Editing a minibinder against a Eubacteriales helix-turn-helix protein

This site asks a binder to cover a greasy patch of leucine, valine and methionine side chains while accommodating the charged and polar groups beside it. Burying the patch is favorable, but any polar group stripped of water along the way needs a new partner. The target was a helix-turn-helix domain-containing protein from Eubacteriales, possibly just one domain of it, and the design was a 90-residue minibinder. All structures and binding outcomes here were computed, not measured in the lab.

Target sequence: MRTKFKLFTSKSIETEEAENAIEATKLIDMQARHLRAIYKTECLDVKQLQSVLNVGESNVYDWLKKCQSVRTIGRRKVVPIIVVANYLVTGNY

Starting binder: MEKQMRKMLENPKTTKAGLDLLLFMASENIDDEELWDEVEELAKESGRWVRKNQPGAPKFRSNMRHFRRFKRELRRARREARREVRRRRQ

The two are predicted to dock like this:
């Protein structure tokens, strides 16, 4: 009985975590689709990030310092939309 | 999905993005009256929570303005959607 309760409880916790991850992934995909529809591109530059993150330029550069997926093309910094979508849903970058 | 959306709406840094996403989701499913209701209710619930729990938070006033703007935009979009659905059924 007790072993079944522990195993059942553990499975319930794992199932909820898996469901949360699936739901977050779906929401991230929807957010990415939304951003692609707005900007017609796969990567966002600093100006676009100001709009998406709803902050000023200096805050975007602070955000970029913490983001591990920043790409530099010449003098231009860009971030893949999927990375931005993930941040908007989960807070992780 | 509702839980993750609440997190976006109730986080000061992502409130606007979450509200914009809700409008996008409803606008892609204009004939789904249940979705319009769910989107409206979720935004109302999250707006009430923010008003009660975050008065001292950064961006509080601007986020409350985002909730008020969303309410107006959702109602307008919903009226237009209902008109379009009726037109398609003719």
């Amino acid at each position: 009985m007790r072993t079944k309760f522990k195993l059942f409880t553990s499975k319930s916790i794992e199932t909820e975590e898996a469901e949360n991850a699936i739901e977050a992934t779906k929401l991230i995909d929807m957010q990415a689709r939304h951003l692609r529809a707005i900007y017609k591109t796969e990567c966002l530059d600093v100006k676009q990030l100001q709009s998406v993150l709803n902050v000023g330029e200096s805050n975007v550069y602070d955000w970029l310092k913490k983001c591990q997926s920043v790409r530099t093309i010449g003098r231009r910094k860009v971030v893949p939309i999927i990375v931005v979508a993930n941040y908007l849903v989960t807070g992780n970058y | 999905m509702e839980k993750q959306m609440r997190k976006m709406l109730e986080n000061p840094k992502t409130t606007k993005a979450g509200l914009d996403l809700l409008l996008f989701m409803a606008s892609e499913n204009i004939d789904d009256e249940e979705l319009w209701d769910e989107v409206e209710e979720l935004a109302k619930e999250s707006g009430r929570w923010v008003r009660k729990n975050q008065p001292g938070a950064p961006k509080f006033r601007s986020n409350m303005r985002h909730f008020r703007r969303f309410k107006r935009e959702l109602r307008r979009a919903r009226r237009e959607a209902r008109r379009e659905v009726r037109r398609r059924r003719q």

In the starting model, binder helix 1 placed Q4 against target E23 and A24, M5 against target L27, and M8 against target L88 and V89. Binder T14, in the following loop, and A17, in helix 2, also met target L88. Elsewhere on helix 2, K16 lay against target N54, L21 against target L27, M30 and Q31, F24 against target R33 and H34, and M25 against target M30. Binder E28 formed a salt bridge with target R33, and binder H66, in helix 4, hydrogen-bonded to target N54. Each variant was built on the running best, initially this design.

1. Relative to the running best, M8F+T14S+A17P made the design a far poorer predicted binder. All three binder residues had touched target L88, and the variant could no longer be placed reliably on the target. Proline lacks a backbone NH and may have disturbed helix 2, while phenylalanine added rigid bulk and serine removed a methyl group. This variant alone could not separate those effects, and it was dropped.

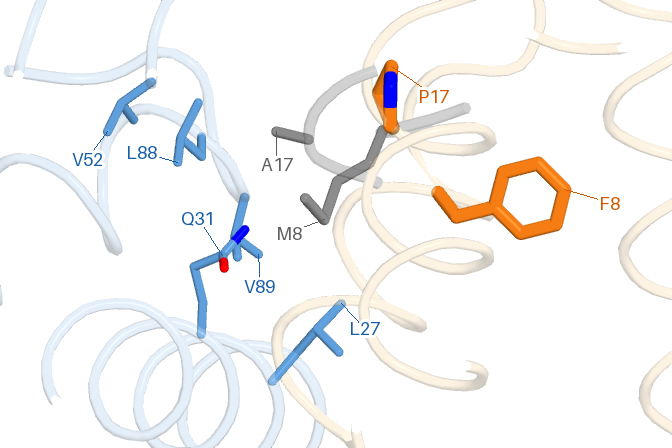
M8F and A17P overlaid on the earlier pose near target L27, V52, L88 and V89, with old side chains gray, new ones orange and target residues blue. These views use one predicted model apiece and draw its polar contacts as dashes; the text follows the consensus of the predictions, so the two can differ.

2. P55K against the running best gave the variant the advantage in predicted binding. This binder loop position had no consistent target contact as either proline or lysine, although binder M1 gained a contact with target K26. Replacing proline frees the backbone and might have let the fold settle differently, but the contacts do not establish a cause. P55K was carried forward.

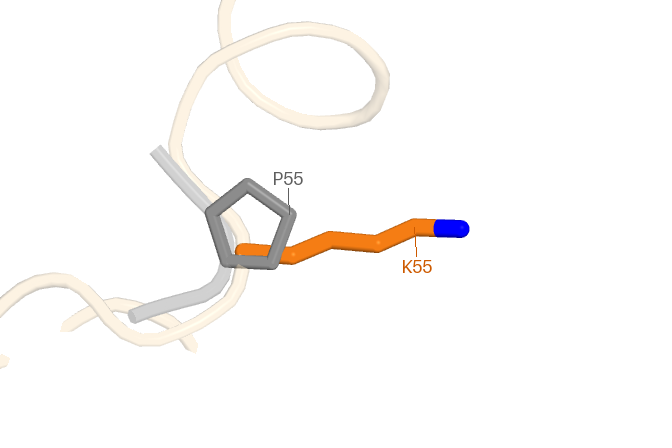
P55K in the binder, with no target residue near enough to be drawn.

3. With S62E, binding was predicted to be severely compromised. The serine, in binder helix 4, had made no lasting contact with the target, yet the glutamate variant had no dependable bound arrangement. Glutamate adds length and a negative charge, but the contacts do not explain the loss. The running best kept its serine.

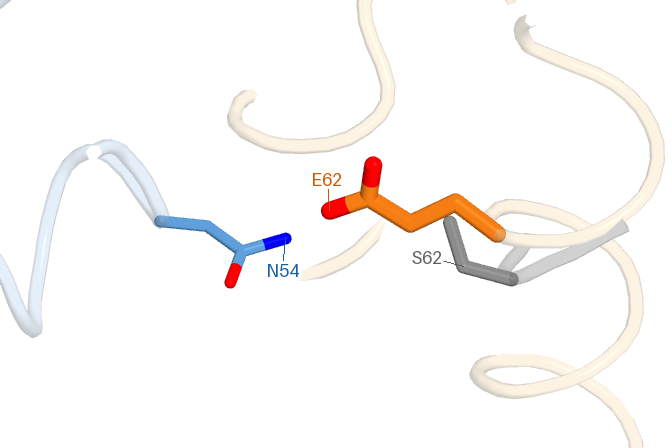
S62E overlaid on the earlier pose, beside target N54.

4. Binding-wise, the H66L variant was predicted to be essentially unchanged. In the running best, binder H66 only grazed target N54, the residue it had hydrogen-bonded to at the start. Leucine, whose side chain cannot form such a bond, made no persistent contact. The histidine was apparently contributing little by this stage, and the edit was not adopted.

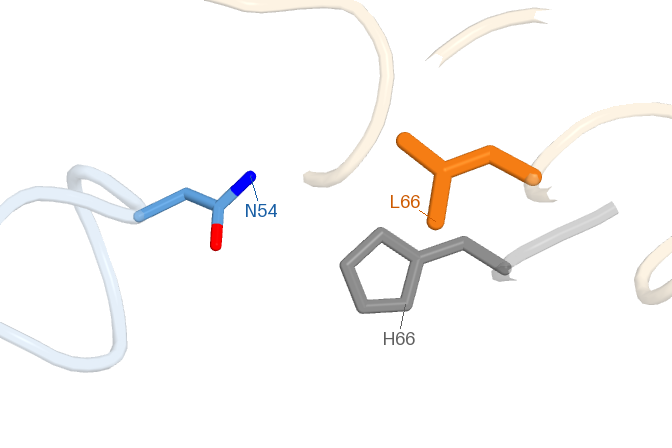
H66L in the binder, shown with target N54.

5. Compared with the running best, K3L+D20N+M25D gave a much poorer modelled binder. Binder K3 had only brushed target N20, as binder D20 had target H34, whereas binder M25 had rested against target M30. No credible complex emerged afterward. Putting a short, charged aspartate against methionine is a plausible cause, though its effect was not isolated. The set was discarded.

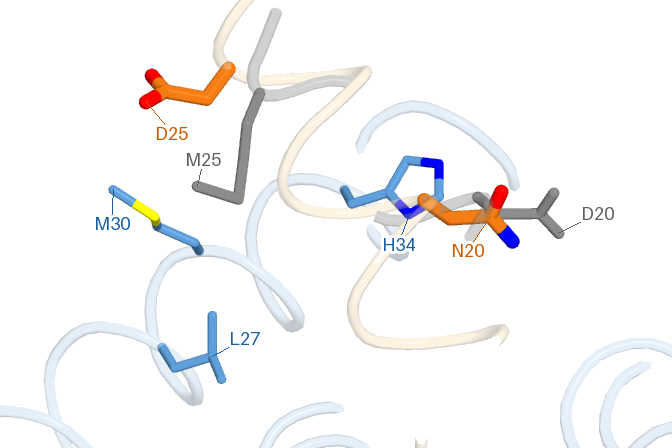
M25D and D20N superimposed on the earlier pose, with target L27, M30 and H34.

6. M1Y+D20Y+E28W versus the running best left a large predicted advantage with the running best. There, binder M1 made a backbone hydrogen bond to target E23 and lay across target K26, L27 and M30. Binder D20 skimmed target H34, and binder E28 paired with target R33. The variant's position on the target was uncertain. Tryptophan cannot reproduce a salt bridge, and the new aromatic side chains may have crowded the interface, but no single edit can be blamed. None was kept.

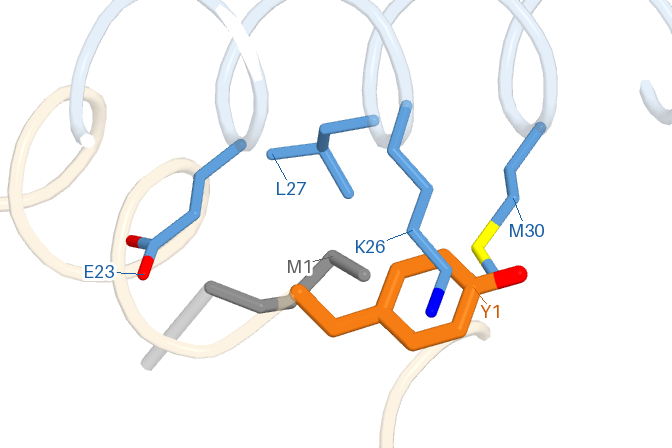
M1Y laid over the earlier pose, near target E23, K26, L27 and M30.

7. With M5F+L21E+F24L, binding was expected to be badly compromised. Binder M5 and L21 had shared target L27, with L21 also reaching target M30 and Q31, while binder F24 had covered target R33 and H34. The variant lacked a trustworthy binding mode. A carboxylate at position 21 would probably be costly to bury among nonpolar neighbors, although the shape changes at 5 and 24 could also have mattered. The running best stood.

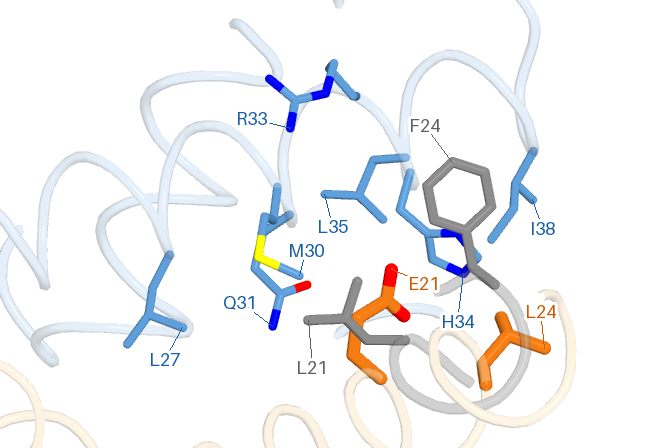
L21E and F24L with target residues including L27, M30, Q31, R33 and H34.

8. In predicted binding, the G47K variant was about level with the running best. Neither glycine nor lysine at this position in binder helix 3 made sustained contact with the target. Lysine generally suits a helix better than glycine does, but any such benefit did not show up in modelled binding. The edit was left out.

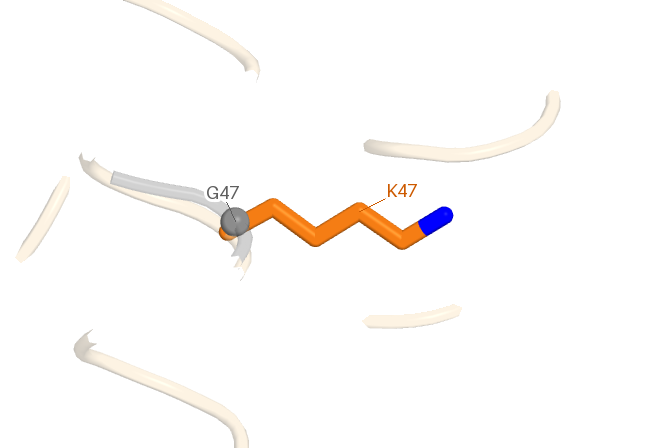
G47K in the binder, with no target residue within drawing distance.

9. Relative to the running best, M8V+K16L+D20S made for a far weaker predicted binder. Binder M8 had nestled against target L88 and V89, binder K16 had lain along target N54, and binder D20 had just reached target H34. The variant could not be positioned with confidence. Valine is shorter than methionine and less favorable in a helix, and leucine may suit an asparagine neighbor less well than lysine does. These possibilities were not separated, and the edits were dropped.

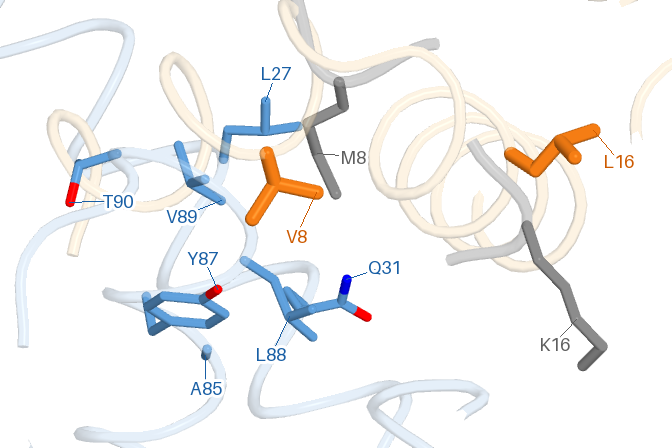
M8V and K16L overlaid on the earlier pose, with target residues including L27, Y87, L88 and V89.

10. M8F alone against the running best gave the running best a wide lead in computed binding. The methionine's fit against target L88 and V89 gave way to a complex too uncertain to interpret. Both side chains are hydrophobic, so the likely issue was shape: methionine can bend into a space that a rigid ring cannot. This edit could have accounted for the first variant's result by itself, though that does not clear T14S or A17P. Binder M8 stayed.

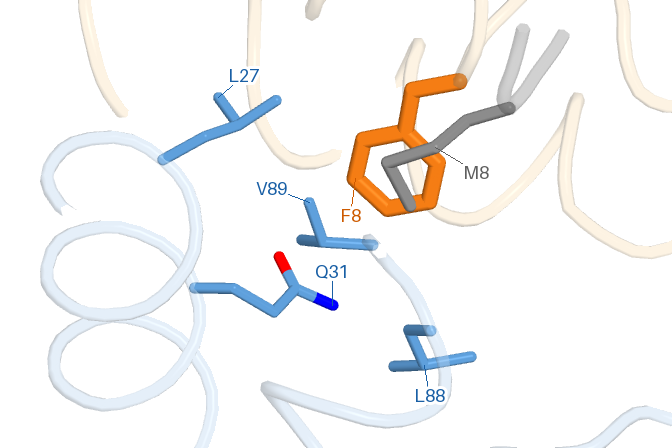
M8F beside target L27, Q31, L88 and V89.

11. With Q54N+S62E+H66L, binding was predicted to be improved. Binder E62 now hydrogen-bonded to target N54, a sensible pairing because a carboxylate can accept a bond from an amide NH. Binder L66 gave up the histidine's faint touch on that residue, and the binder's own loop position 54 had no regular target contact before or after.

On the same background, S62E alone had been predicted to be very harmful and H66L alone neutral, while Q54N had not been tried separately. Positions 62 and 66 lie about a helical turn apart, so leucine may have helped the glutamate settle, but the gain can only be assigned to the combination. All three edits joined P55K in the running best.

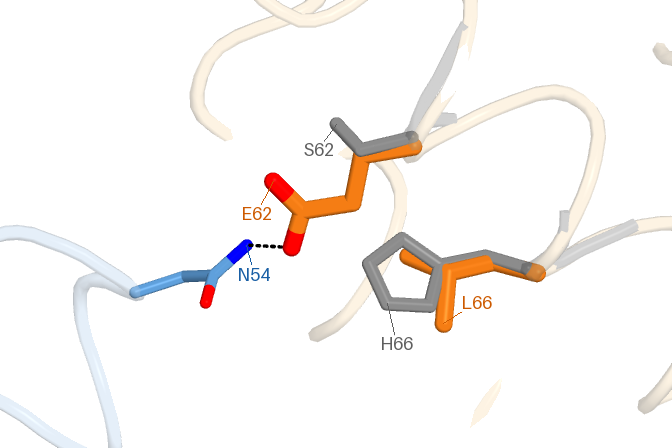
S62E and H66L in the binder, shown with target N54.

12. Binding-wise, the A17D+N29G+E38K variant was heavily impaired in the prediction. Binder A17 had sat against target L88, while binder N29, in a loop, and E38, in helix 3, had no stable target contacts. No convincing placement was found for the variant. Pressing a charged aspartate against leucine seems the likeliest problem, although the other edits might have affected the fold. The set was not retained.

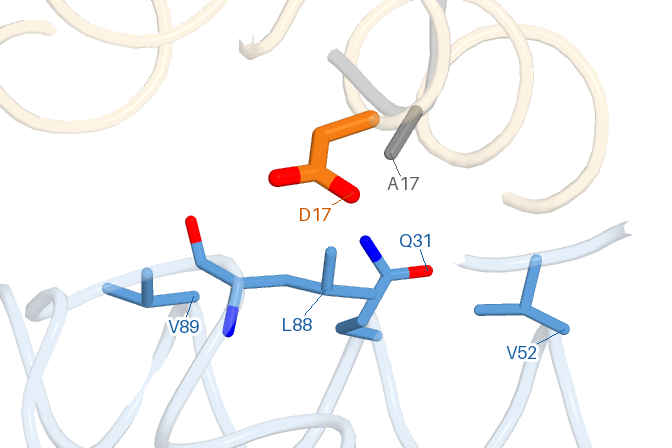
A17D superimposed on the earlier pose, near target Q31, V52, L88 and V89.

13. Next to the running best, M5V+L21F+E62K produced a much poorer computed binder. Binder M5 and L21 had covered target L27, L21 had also met target M30 and Q31, and binder E62 had bonded to target N54. The variant's bound geometry was unreliable. Shrinking one hydrophobic residue and enlarging another may have spoiled the fit, and lysine cannot accept a hydrogen bond as glutamate does. Any of these could have contributed, and all were dropped.

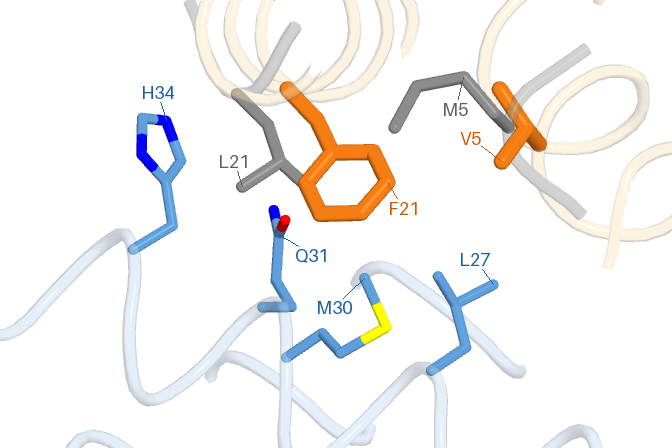
L21F and M5V with target L27, M30, Q31 and H34.

14. D32E versus the running best was roughly a tie in predicted binding. This binder loop residue held no steady contact with the target in either form. The edit preserved the negative charge and added only a methylene group, which probably explains the indifference. The running best kept D32.

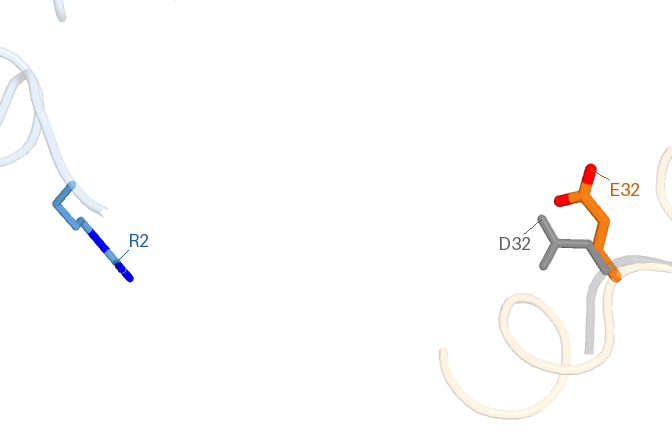
D32E in the binder, shown with target R2.

15. With M25V, modelled binding was strongly compromised. Binder M25 had leaned on target M30, whereas valine found no lasting partner. The binder also shifted on the target, losing the contacts of binder M1 with target M30 and binder M5 with target L27. This suggests that methionine's reach helped hold the wider interface in register, which also fits the result for the earlier variant carrying a short aspartate here. M25 was retained.

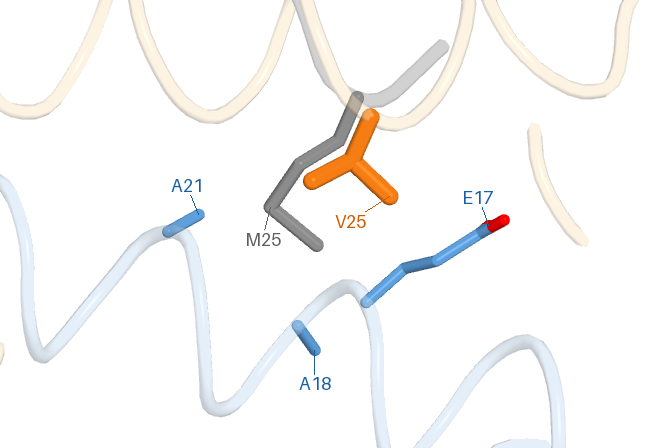
M25V with the old binder laid onto the new pose, near target E17, A18 and A21.

16. As for binding, the F24L+E38D+E62Q variant was predicted to be greatly impaired. Binder F24 had lain over target R33 and H34, binder E62 had bonded to target N54, and binder E38 had no regular partner on the target. No well-defined complex remained. Both variants containing F24L fared badly, hinting that a flat aromatic face suits the target's arginine and histidine, but neither isolated it. Losing the charge at 62 or weakening helix 3 could also have mattered. The edits were not kept.

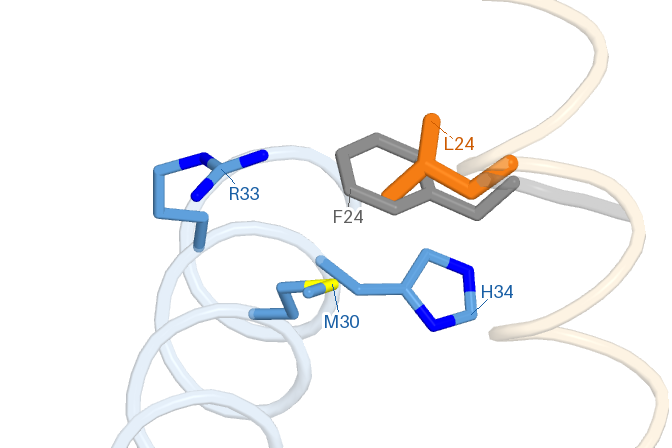
F24L overlaid on the earlier pose, with target M30, R33 and H34.

The overall best was variant 11, carrying Q54N+P55K+S62E+H66L relative to the start. It was predicted to bind far better than the starting design, with a confidently modelled interface.

Final binder: MEKQMRKMLENPKTTKAGLDLLLFMASENIDDEELWDEVEELAKESGRWVRKNNKGAPKFRENMRLFRRFKRELRRARREARREVRRRRQ

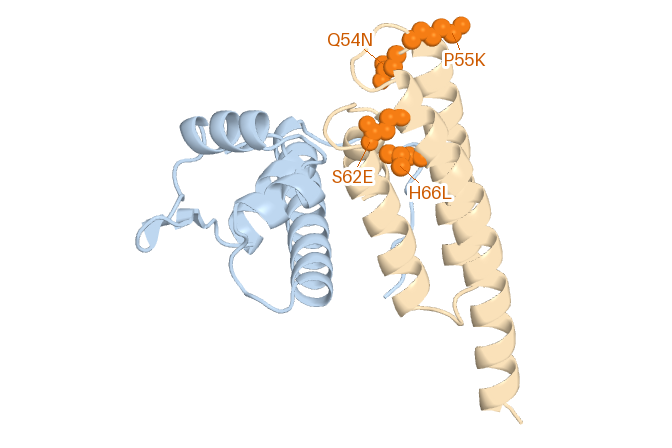
The whole final complex, with the target pale blue, the binder pale orange and side chains that differ from the start as orange spheres.

For this target, the predictions favored a closely fitted nonpolar face on binder helices 1 and 2. The clearest evidence was for long, flexible methionines at binder position 8, against target L88 and V89, and position 25, against target M30. Even a hydrophobic replacement, phenylalanine at 8 or valine at 25, sharply reduced predicted binding. Combined edits gave less direct support for keeping binder M1, M5 and L21 over target L27, a small A17 against target L88, and aromatic F24 beside target R33 and H34.

Around that face, the favored design supplied polar partners: binder E28 for target R33, binder E62 for target N54, and binder K59 for the backbone of that same asparagine. The glutamate at 62 was favored only together with Q54N+H66L, on a background already improved by P55K, so those edits are best kept as a set. The predictions argued against variants that put acidic residues at binder positions 17, 21 or 25, introduced proline at 17, or changed the size and shape of the side chains covering the hydrophobic patch.